The binder covers a mostly helical face of the carrier domain of tyrocidine synthase 3 from Brevibacillus parabrevis, where exposed hydrophobic side chains lie among polar and charged ones. It is an antibody Fv, numbered here sequentially along each chain. Every structure and every change in binding comes from computation, and none has been checked by experiment.

Target sequence: APRNATEQQLAAIWQEVLGVEPIGITDQFFELGGHSLKATLLIAKVYEYMQIELPLNLIFQYPTIEKVADFITHKR

Starting design: VH: QVQLVQSGAEVKKPGASVKVSCKAFGYTFDSYITHWVRQAPGQGLEWVGWIFPPIGETNYAQKFQGRVTMTRDTSISTAYMELSRLRSDDTAVYYCARFTTYPLGIKIWGQGTMVTVSS VL: DIQMTQSPSSVSASVGDRVTIACRASESVGIILNWYQQRPGKAPQLLIYAAKRLHSGVPSRFSGSGSGTDFTLTINSLQPEDFATYYCQQIFGDPLTFGGGTKLEIK

Backbone model:
Amino acid sequence: APRNATEQQLAAIWQEVLGVEPIGITDQFFELGGHSLKATLLIAKVYEYMQIELPLNLIFQYPTIEKVADFITHKR
Amino acid sequence: QVQLVQSGAEVKKPGASVKVSCKAFGYTFDSYITHWVRQAPGQGLEWVGWIFPPIGETNYAQKFQGRVTMTRDTSISTAYMELSRLRSDDTAVYYCARFTTYPLGIKIWGQGTMVTVSS
Amino acid sequence: DIQMTQSPSSVSASVGDRVTIACRASESVGIILNWYQQRPGKAPQLLIYAAKRLHSGVPSRFSGSGSGTDFTLTINSLQPEDFATYYCQQIFGDPLTFGGGTKLEIK
Repeated sequence: APRNATEQQLAAIWQEVLGVEPIGITDQFFELGGHSLKATLLIAKVYEYMQIELPLNLIFQYPTIEKVADFITHKR
Repeated sequence: QVQLVQSGAEVKKPGASVKVSCKAFGYTFDSYITHWVRQAPGQGLEWVGWIFPPIGETNYAQKFQGRVTMTRDTSISTAYMELSRLRSDDTAVYYCARFTTYPLGIKIWGQGTMVTVSS
Repeated sequence: DIQMTQSPSSVSASVGDRVTIACRASESVGIILNWYQQRPGKAPQLLIYAAKRLHSGVPSRFSGSGSGTDFTLTINSLQPEDFATYYCQQIFGDPLTFGGGTKLEIK
């Protein structure tokens, strides 16, 4: 389950893009039906909703909500 | 300057295959999905598929499944689309295009490659 | 697949006119909807993204509106260079789909 506001926002975006509920913060994006186009949509939605610009390759390196949230936190 | 440069026009007979190339300049080819879109004379735009160059992942429109293959050579920043078992209704201009996140969509298009299929 | 329906398929208008082009999706696409302009013999060019955001360099006479299933492209005070074909495209779902296009012709 999401542990903070960042993870809650990311979980909502993951669920919208993948069409799957519920989603755990350690679930693998590509195992839940993700692919390169959906990763692009995910990144665009993160920008639109959270005002955070992430590179597309990030999802391939860090394919879970938990890891993406950690990246956002440590980037600052 | 950011651009996509495609191979030249092709004239083919029904039943043949065509392979169109699309070379990327001025951007990191591996960072973006490349889309292929076609347009028959006097008709609208029709999505053919996409490829993500680093891993070669592809997705094709259902009508082209089994006839289209999209590949790439990342060492020369080039995407390829091959369409087999050509028929006259495959006559179209074929575009490659860079798909981006900001703005979300297709910003940069190749100049197009006319493929004419006639007996 | 999400079907995109544009109307009208063509429109005749004069320089200075206001023109409205509609695009309807068969299911909700949120705001993930783009508009492209294609001049004769040229590749399409991005005009509007995210339903209403103007792409860099696009004149302010262009505007987009809508969300969900119903979208509108509006051109205020048409200029000679605006006579072209316009396409909407949804990027919400796979496969990506275009509207059938709207050809804007000089009256």

Each trial is made from, and compared with, the parent sequence, meaning the best design so far.

What happens when heavy-chain I33→L and L104→N are combined with light-chain L96→W?

Computed binding goes down, and the parent sequence stays. In the parent, heavy-chain I33 in CDR-H1 rests against target S36 and L37, heavy-chain L104 in CDR-H3 against L41 and A44, and light-chain L96 in CDR-L3 against L37. The variant cannot be placed reliably, so its contacts are unknown. A polar asparagine may suit this hydrophobic patch poorly, and tryptophan may crowd it, but no edit is tested alone.

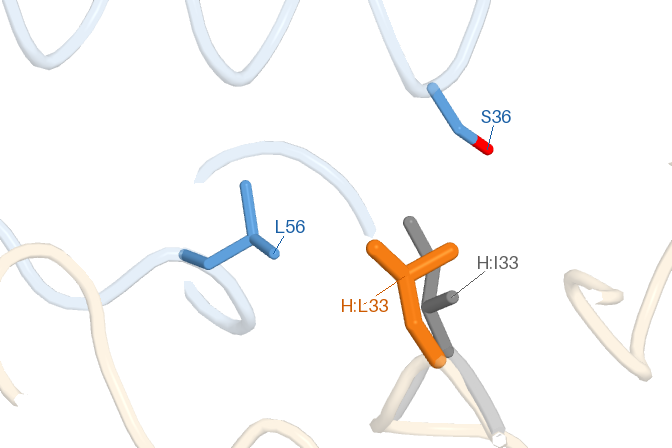
Heavy-chain I33→L near target S36 and L56, with the old binder overlaid on the new pose, the old side chain gray, the new one orange and target residues blue. Each close-up shows one of several predicted models, with close polar atoms joined by dashes; the text goes by what most predictions agree on, which may be fewer bonds.

How does the design respond to heavy-chain P103→G with light-chain F92→M?

The pair is predicted to be neutral and is not kept. Heavy-chain P103 in CDR-H3 has no consistent contact, and light-chain F92 in CDR-L3 only grazes target L41, so there may be little to lose. The variant's binding geometry is too uncertain to say more.

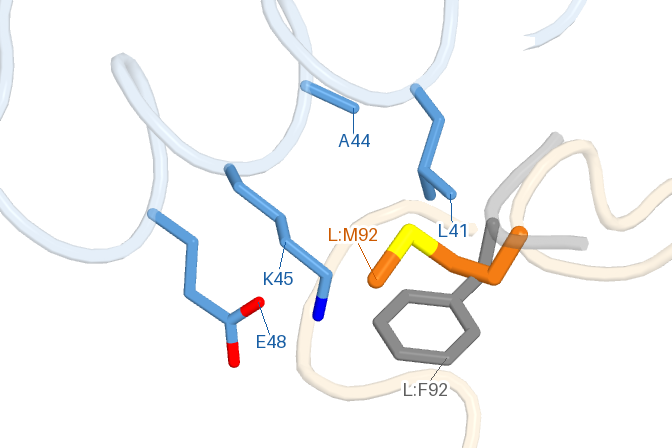
Light-chain F92→M near target L41, A44, K45 and E48, with the old binder overlaid on the new pose.

What follows from heavy-chain F52→N, T100→S, Y102→V and I106→F together?

The modelled interaction is about as strong as before, and the parent sequence stands. In CDR-H2, F52 lies against target S36, L56 and F60, whereas asparagine keeps only S36 and hydrogen-bonds to it. In CDR-H3, Y102 meets target I43, Y47 and E53, whereas valine reaches only Y47. Heavy-chain position 100 loses a faint contact with target T40, and position 106 has no stable contact either way. Other contacts shift, with heavy-chain Y32 gaining target L56 and heavy-chain L104 losing L41, for example. Gains and losses may cancel.

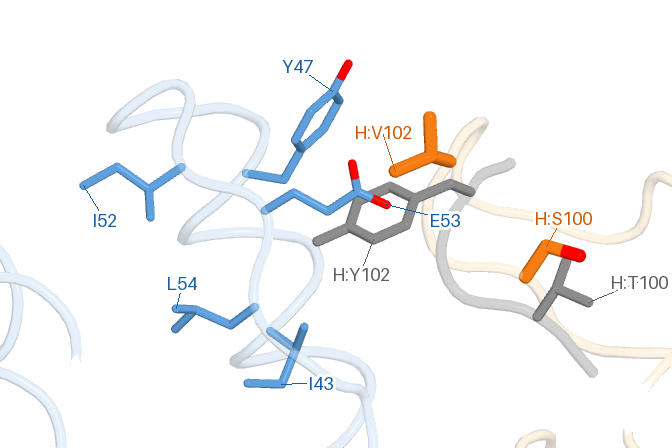
Heavy-chain Y102→V and T100→S with target I43, Y47, I52, E53 and L54.

What is the effect of heavy-chain I55→N plus Y102→P?

This variant underperforms in silico and is set aside. In the parent, I55 in CDR-H2 leans on target F60, and heavy-chain Y102 on I43, Y47 and E53. No dependable pose emerges for the variant. Asparagine could give up hydrophobic contact, and proline could distort CDR-H3, but the trial cannot separate these possibilities.

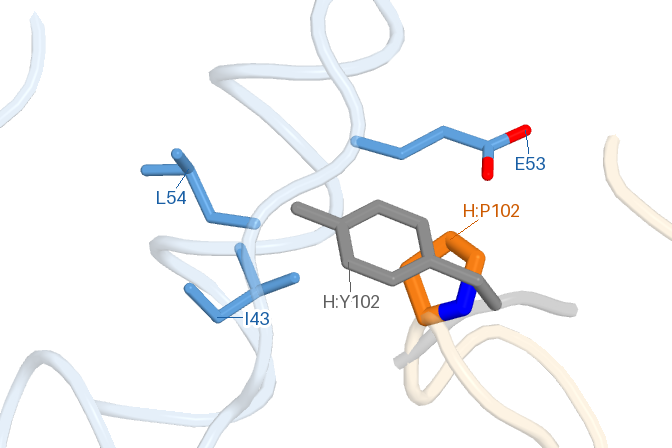
Heavy-chain Y102→P near target I43, E53 and L54, with the old binder overlaid on the new pose.

Where do heavy-chain I33→L, F99→L and Y102→V take the design?

Computed binding goes up sharply, and this becomes the parent sequence. Heavy-chain L33 touches target S36 and L37, just as isoleucine does. In CDR-H3, L99 keeps the phenylalanine's contact with target T40 but drops L37, while V102 keeps Y47 and E53 but drops I43. Heavy-chain T101 gains target T40.

Replacing two rings with smaller aliphatic groups may let the loop settle against the helix, though the contacts hardly explain so large a gain. I33→L and Y102→V also occur in earlier, discarded variants, but their different partners there prevent assigning the credit to F99→L.

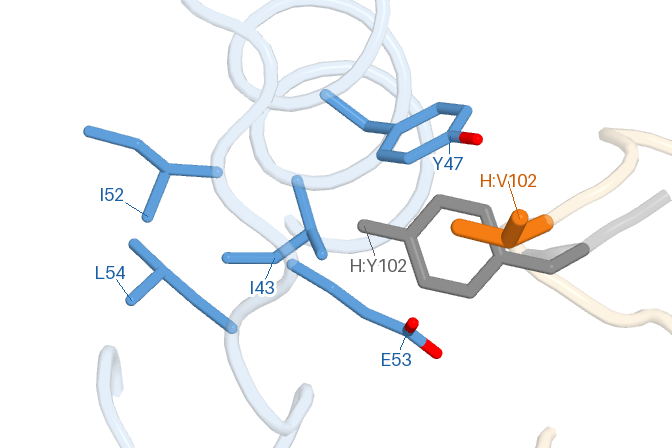
Heavy-chain Y102→V with target I43, Y47, I52, E53 and L54.

What does light-chain F92→K do by itself?

The edit is predicted to be slightly beneficial and is carried forward. Lysine, like phenylalanine, only brushes target L41, and a salt bridge between light-chain R53 and target E48 disappears. These contacts do not account for the gain.

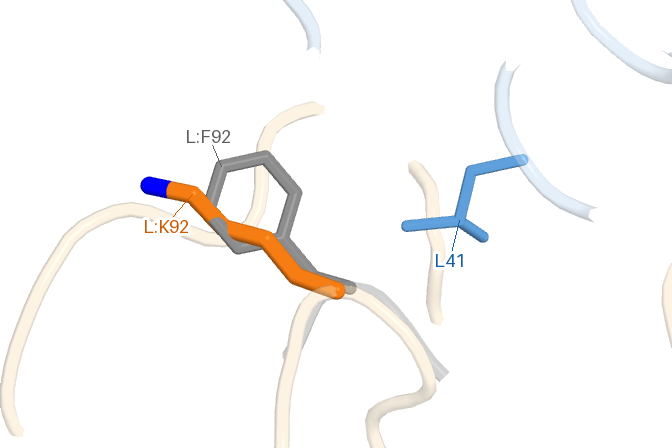
Light-chain F92→K beside target L41.

How do heavy-chain F52→N, T100→S and K107→D fare alongside light-chain I32→Y?

The modelled interaction gets stronger, and all four edits enter the parent sequence. Heavy-chain N52 again trades contact with target L56 and F60 for a hydrogen bond to S36. In CDR-L1, I32 scarcely reaches target K45, whereas the longer tyrosine lies against L41 and K45 and hydrogen-bonds to K45. Heavy-chain position 100 stays marginal at target T40, and position 107 has no lasting contact with either charge. The new polar contacts and the tyrosine's reach are plausible contributors, but neither is isolated.

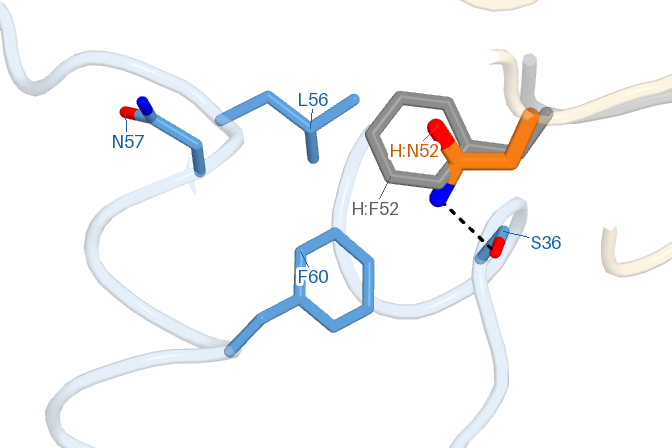
Heavy-chain F52→N with target S36, L56, N57 and F60.

What if heavy-chain N52→F and V102→Y and light-chain Y32→I restore three starting residues?

Computed binding holds about level, so the parent sequence is retained. Heavy-chain F52 regains target L56 and F60 but loses the hydrogen bond to S36. Heavy-chain Y102 adds target I43, E53 and a hydrogen bond to the L54 backbone, while light-chain I32 gives up the tyrosine's hold on L41 and K45. These changes may offset each other. It is also possible that heavy-chain S100 and D107, still present, supply some of the previous gain.

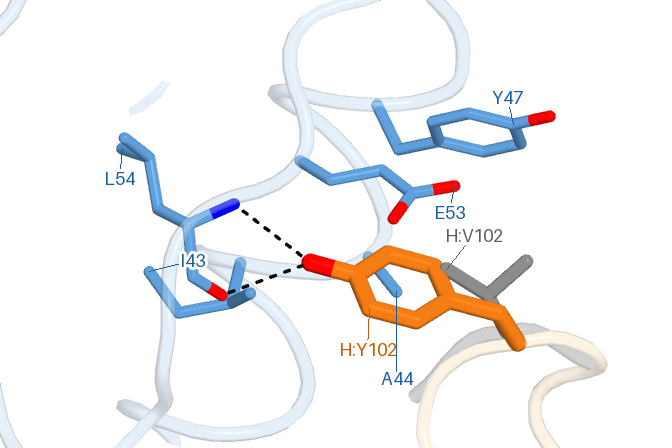
Heavy-chain V102→Y with target I43, A44, Y47, E53 and L54.

What comes of heavy-chain W50→R and E57→S, both in CDR-H2?

By the model, the variant is far less likely to bind, and it is dropped. In the parent, heavy-chain W50 covers target S36 and L37, while heavy-chain E57 touches target H35 and hydrogen-bonds to both the side chain and backbone of S36. The variant has no trustworthy pose. Serine is probably too short to replace the glutamate's bonds, and arginine puts a flexible, charged group where a broad ring meets a leucine.

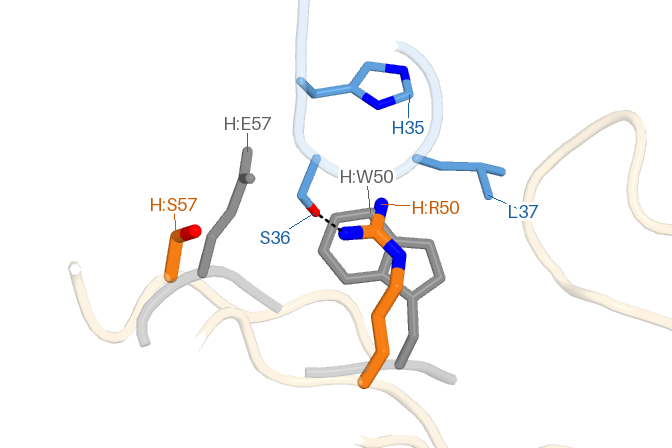
Heavy-chain W50→R and E57→S with target H35, S36 and L37.

How does the pairing of heavy-chain P54→Y and T101→P turn out?

It outperforms the parent sequence in silico and replaces it. P54 in CDR-H2 makes no steady contact, but tyrosine extends to target N57 and F60 and hydrogen-bonds to Q61. A ring tipped with a hydroxyl seems well matched to this mix of aromatic and amide groups. Heavy-chain P101 touches the same target residues as threonine, namely T40, I43 and A44, which suggests that the tyrosine matters more.

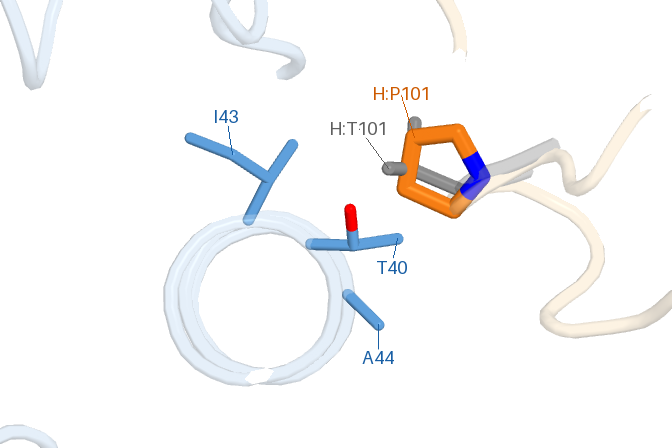
Heavy-chain T101→P with target T40, I43 and A44.

What results from heavy-chain W50→M, E57→H and L99→R?

The combination is predicted to be strongly deleterious and is discarded. Heavy-chain M50 keeps target L37 but loses S36, and heavy-chain H57 only skims target H35 and S36, without the glutamate's hydrogen bonds. Heavy-chain R99 adds hydrogen bonds to target T40 and the L37 backbone, where leucine simply rests on T40, while heavy-chain P101 loses A44. The new bonds apparently cannot offset the other changes, and partly burying a charge may be costly itself. Both trials that replace W50 and E57 fare very poorly, pointing to their grip around target S36 as important.

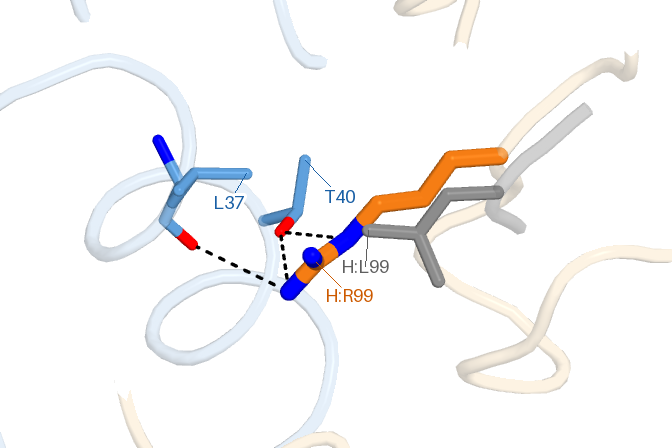
Heavy-chain L99→R with target L37 and T40.

What happens with heavy-chain N52→F, Y54→P and V102→Y?

The modelled interaction gets slightly weaker, leaving the parent sequence in place. Heavy-chain F52 again exchanges its hydrogen bond for target L56 and F60, and heavy-chain Y102 again adds I43, E53 and the L54 backbone. Heavy-chain P54, however, loses target F60 and Q61 and hardly reaches N57. That loss probably drives the decline, perhaps softened by other gains, including hydrogen bonds from light-chain Y32 to target E48 and Y49.

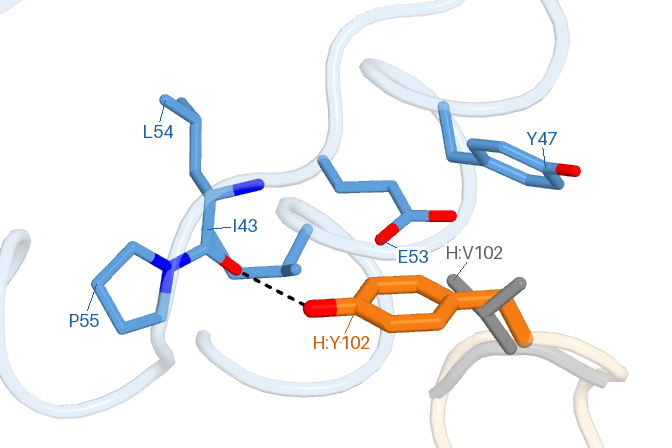
Heavy-chain V102→Y with target I43, Y47, E53, L54 and P55.

What does heavy-chain P101→T do alone?

The reversal is predicted to be neutral, and proline stays. Both residues sit against target T40, I43 and A44, so either compact side chain appears to serve. Because this variant retains heavy-chain Y54, it also indicates that P54→Y supplies the gain in the earlier paired edit.

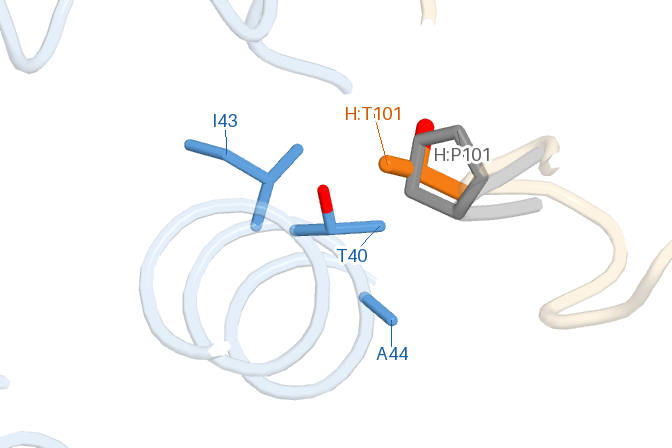
Heavy-chain P101→T with target T40, I43 and A44.

How do light-chain G93→D and D94→N affect the design?

Computed binding goes up slightly, and both edits are kept. They move a negative charge one position along CDR-L3. Before and after, position 93 only grazes target L37, and position 94 grazes target H35 and L37. Heavy-chain L33 also loses its contact with L37, so the contacts offer no clear reason for the improvement.

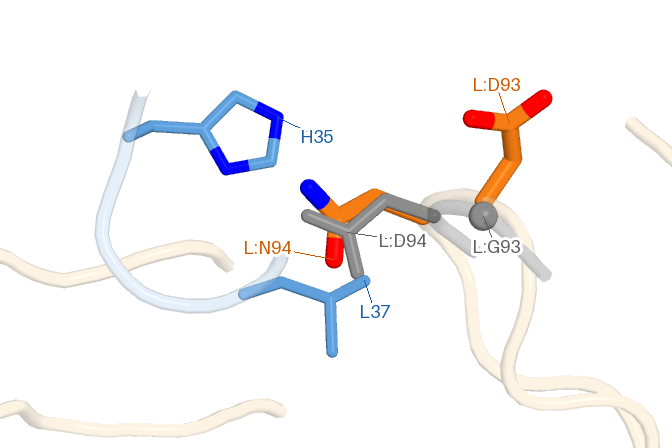
Light-chain G93→D and D94→N with target H35 and L37.

This variant is the best overall, and it far outperforms the starting design in silico. It carries heavy-chain I33→L, F52→N, P54→Y, F99→L, T100→S, T101→P, Y102→V and K107→D, with light-chain I32→Y, F92→K, G93→D and D94→N.

Final design: VH: QVQLVQSGAEVKKPGASVKVSCKAFGYTFDSYLTHWVRQAPGQGLEWVGWINPYIGETNYAQKFQGRVTMTRDTSISTAYMELSRLRSDDTAVYYCARLSPVPLGIDIWGQGTMVTVSS VL: DIQMTQSPSSVSASVGDRVTIACRASESVGIYLNWYQQRPGKAPQLLIYAAKRLHSGVPSRFSGSGSGTDFTLTINSLQPEDFATYYCQQIKDNPLTFGGGTKLEIK

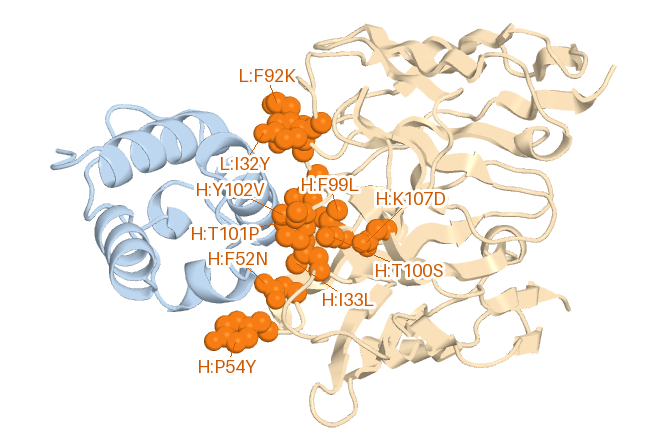
The whole final complex, with the target pale blue, the binder pale orange and side chains that differ from the start as orange spheres.

The predictions favor a binder that surrounds target S36 with hydrogen-bonding partners and covers the neighboring hydrophobic surface. In the confidently modelled final interface, heavy-chain E57 and N52 bond to S36, heavy-chain L33 and W50 lie against it, and heavy-chain W50 and light-chain L96 cover L37. A tyrosine at heavy-chain position 54 is the best-supported addition, reaching target N57, F60 and Q61 while heavy-chain I55 also contacts F60.

Along the target helix from T40 to Y47, the predictions favor nonpolar CDR-H3 side chains of modest size: leucine at 99 and 104, proline at 101, where threonine also serves, and valine at 102. Light-chain Y32 adds cover over target L41. Heavy-chain positions 52 and 102 appear flexible, since aromatic residues there are tolerated in some combinations.

The predictions argue most strongly against replacing heavy-chain W50 and E57 together. More tentatively, because these edits are tested only in groups, they disfavor asparagine at heavy-chain 55 or 104, arginine at heavy-chain 99, proline at heavy-chain 102 and tryptophan at light-chain 96.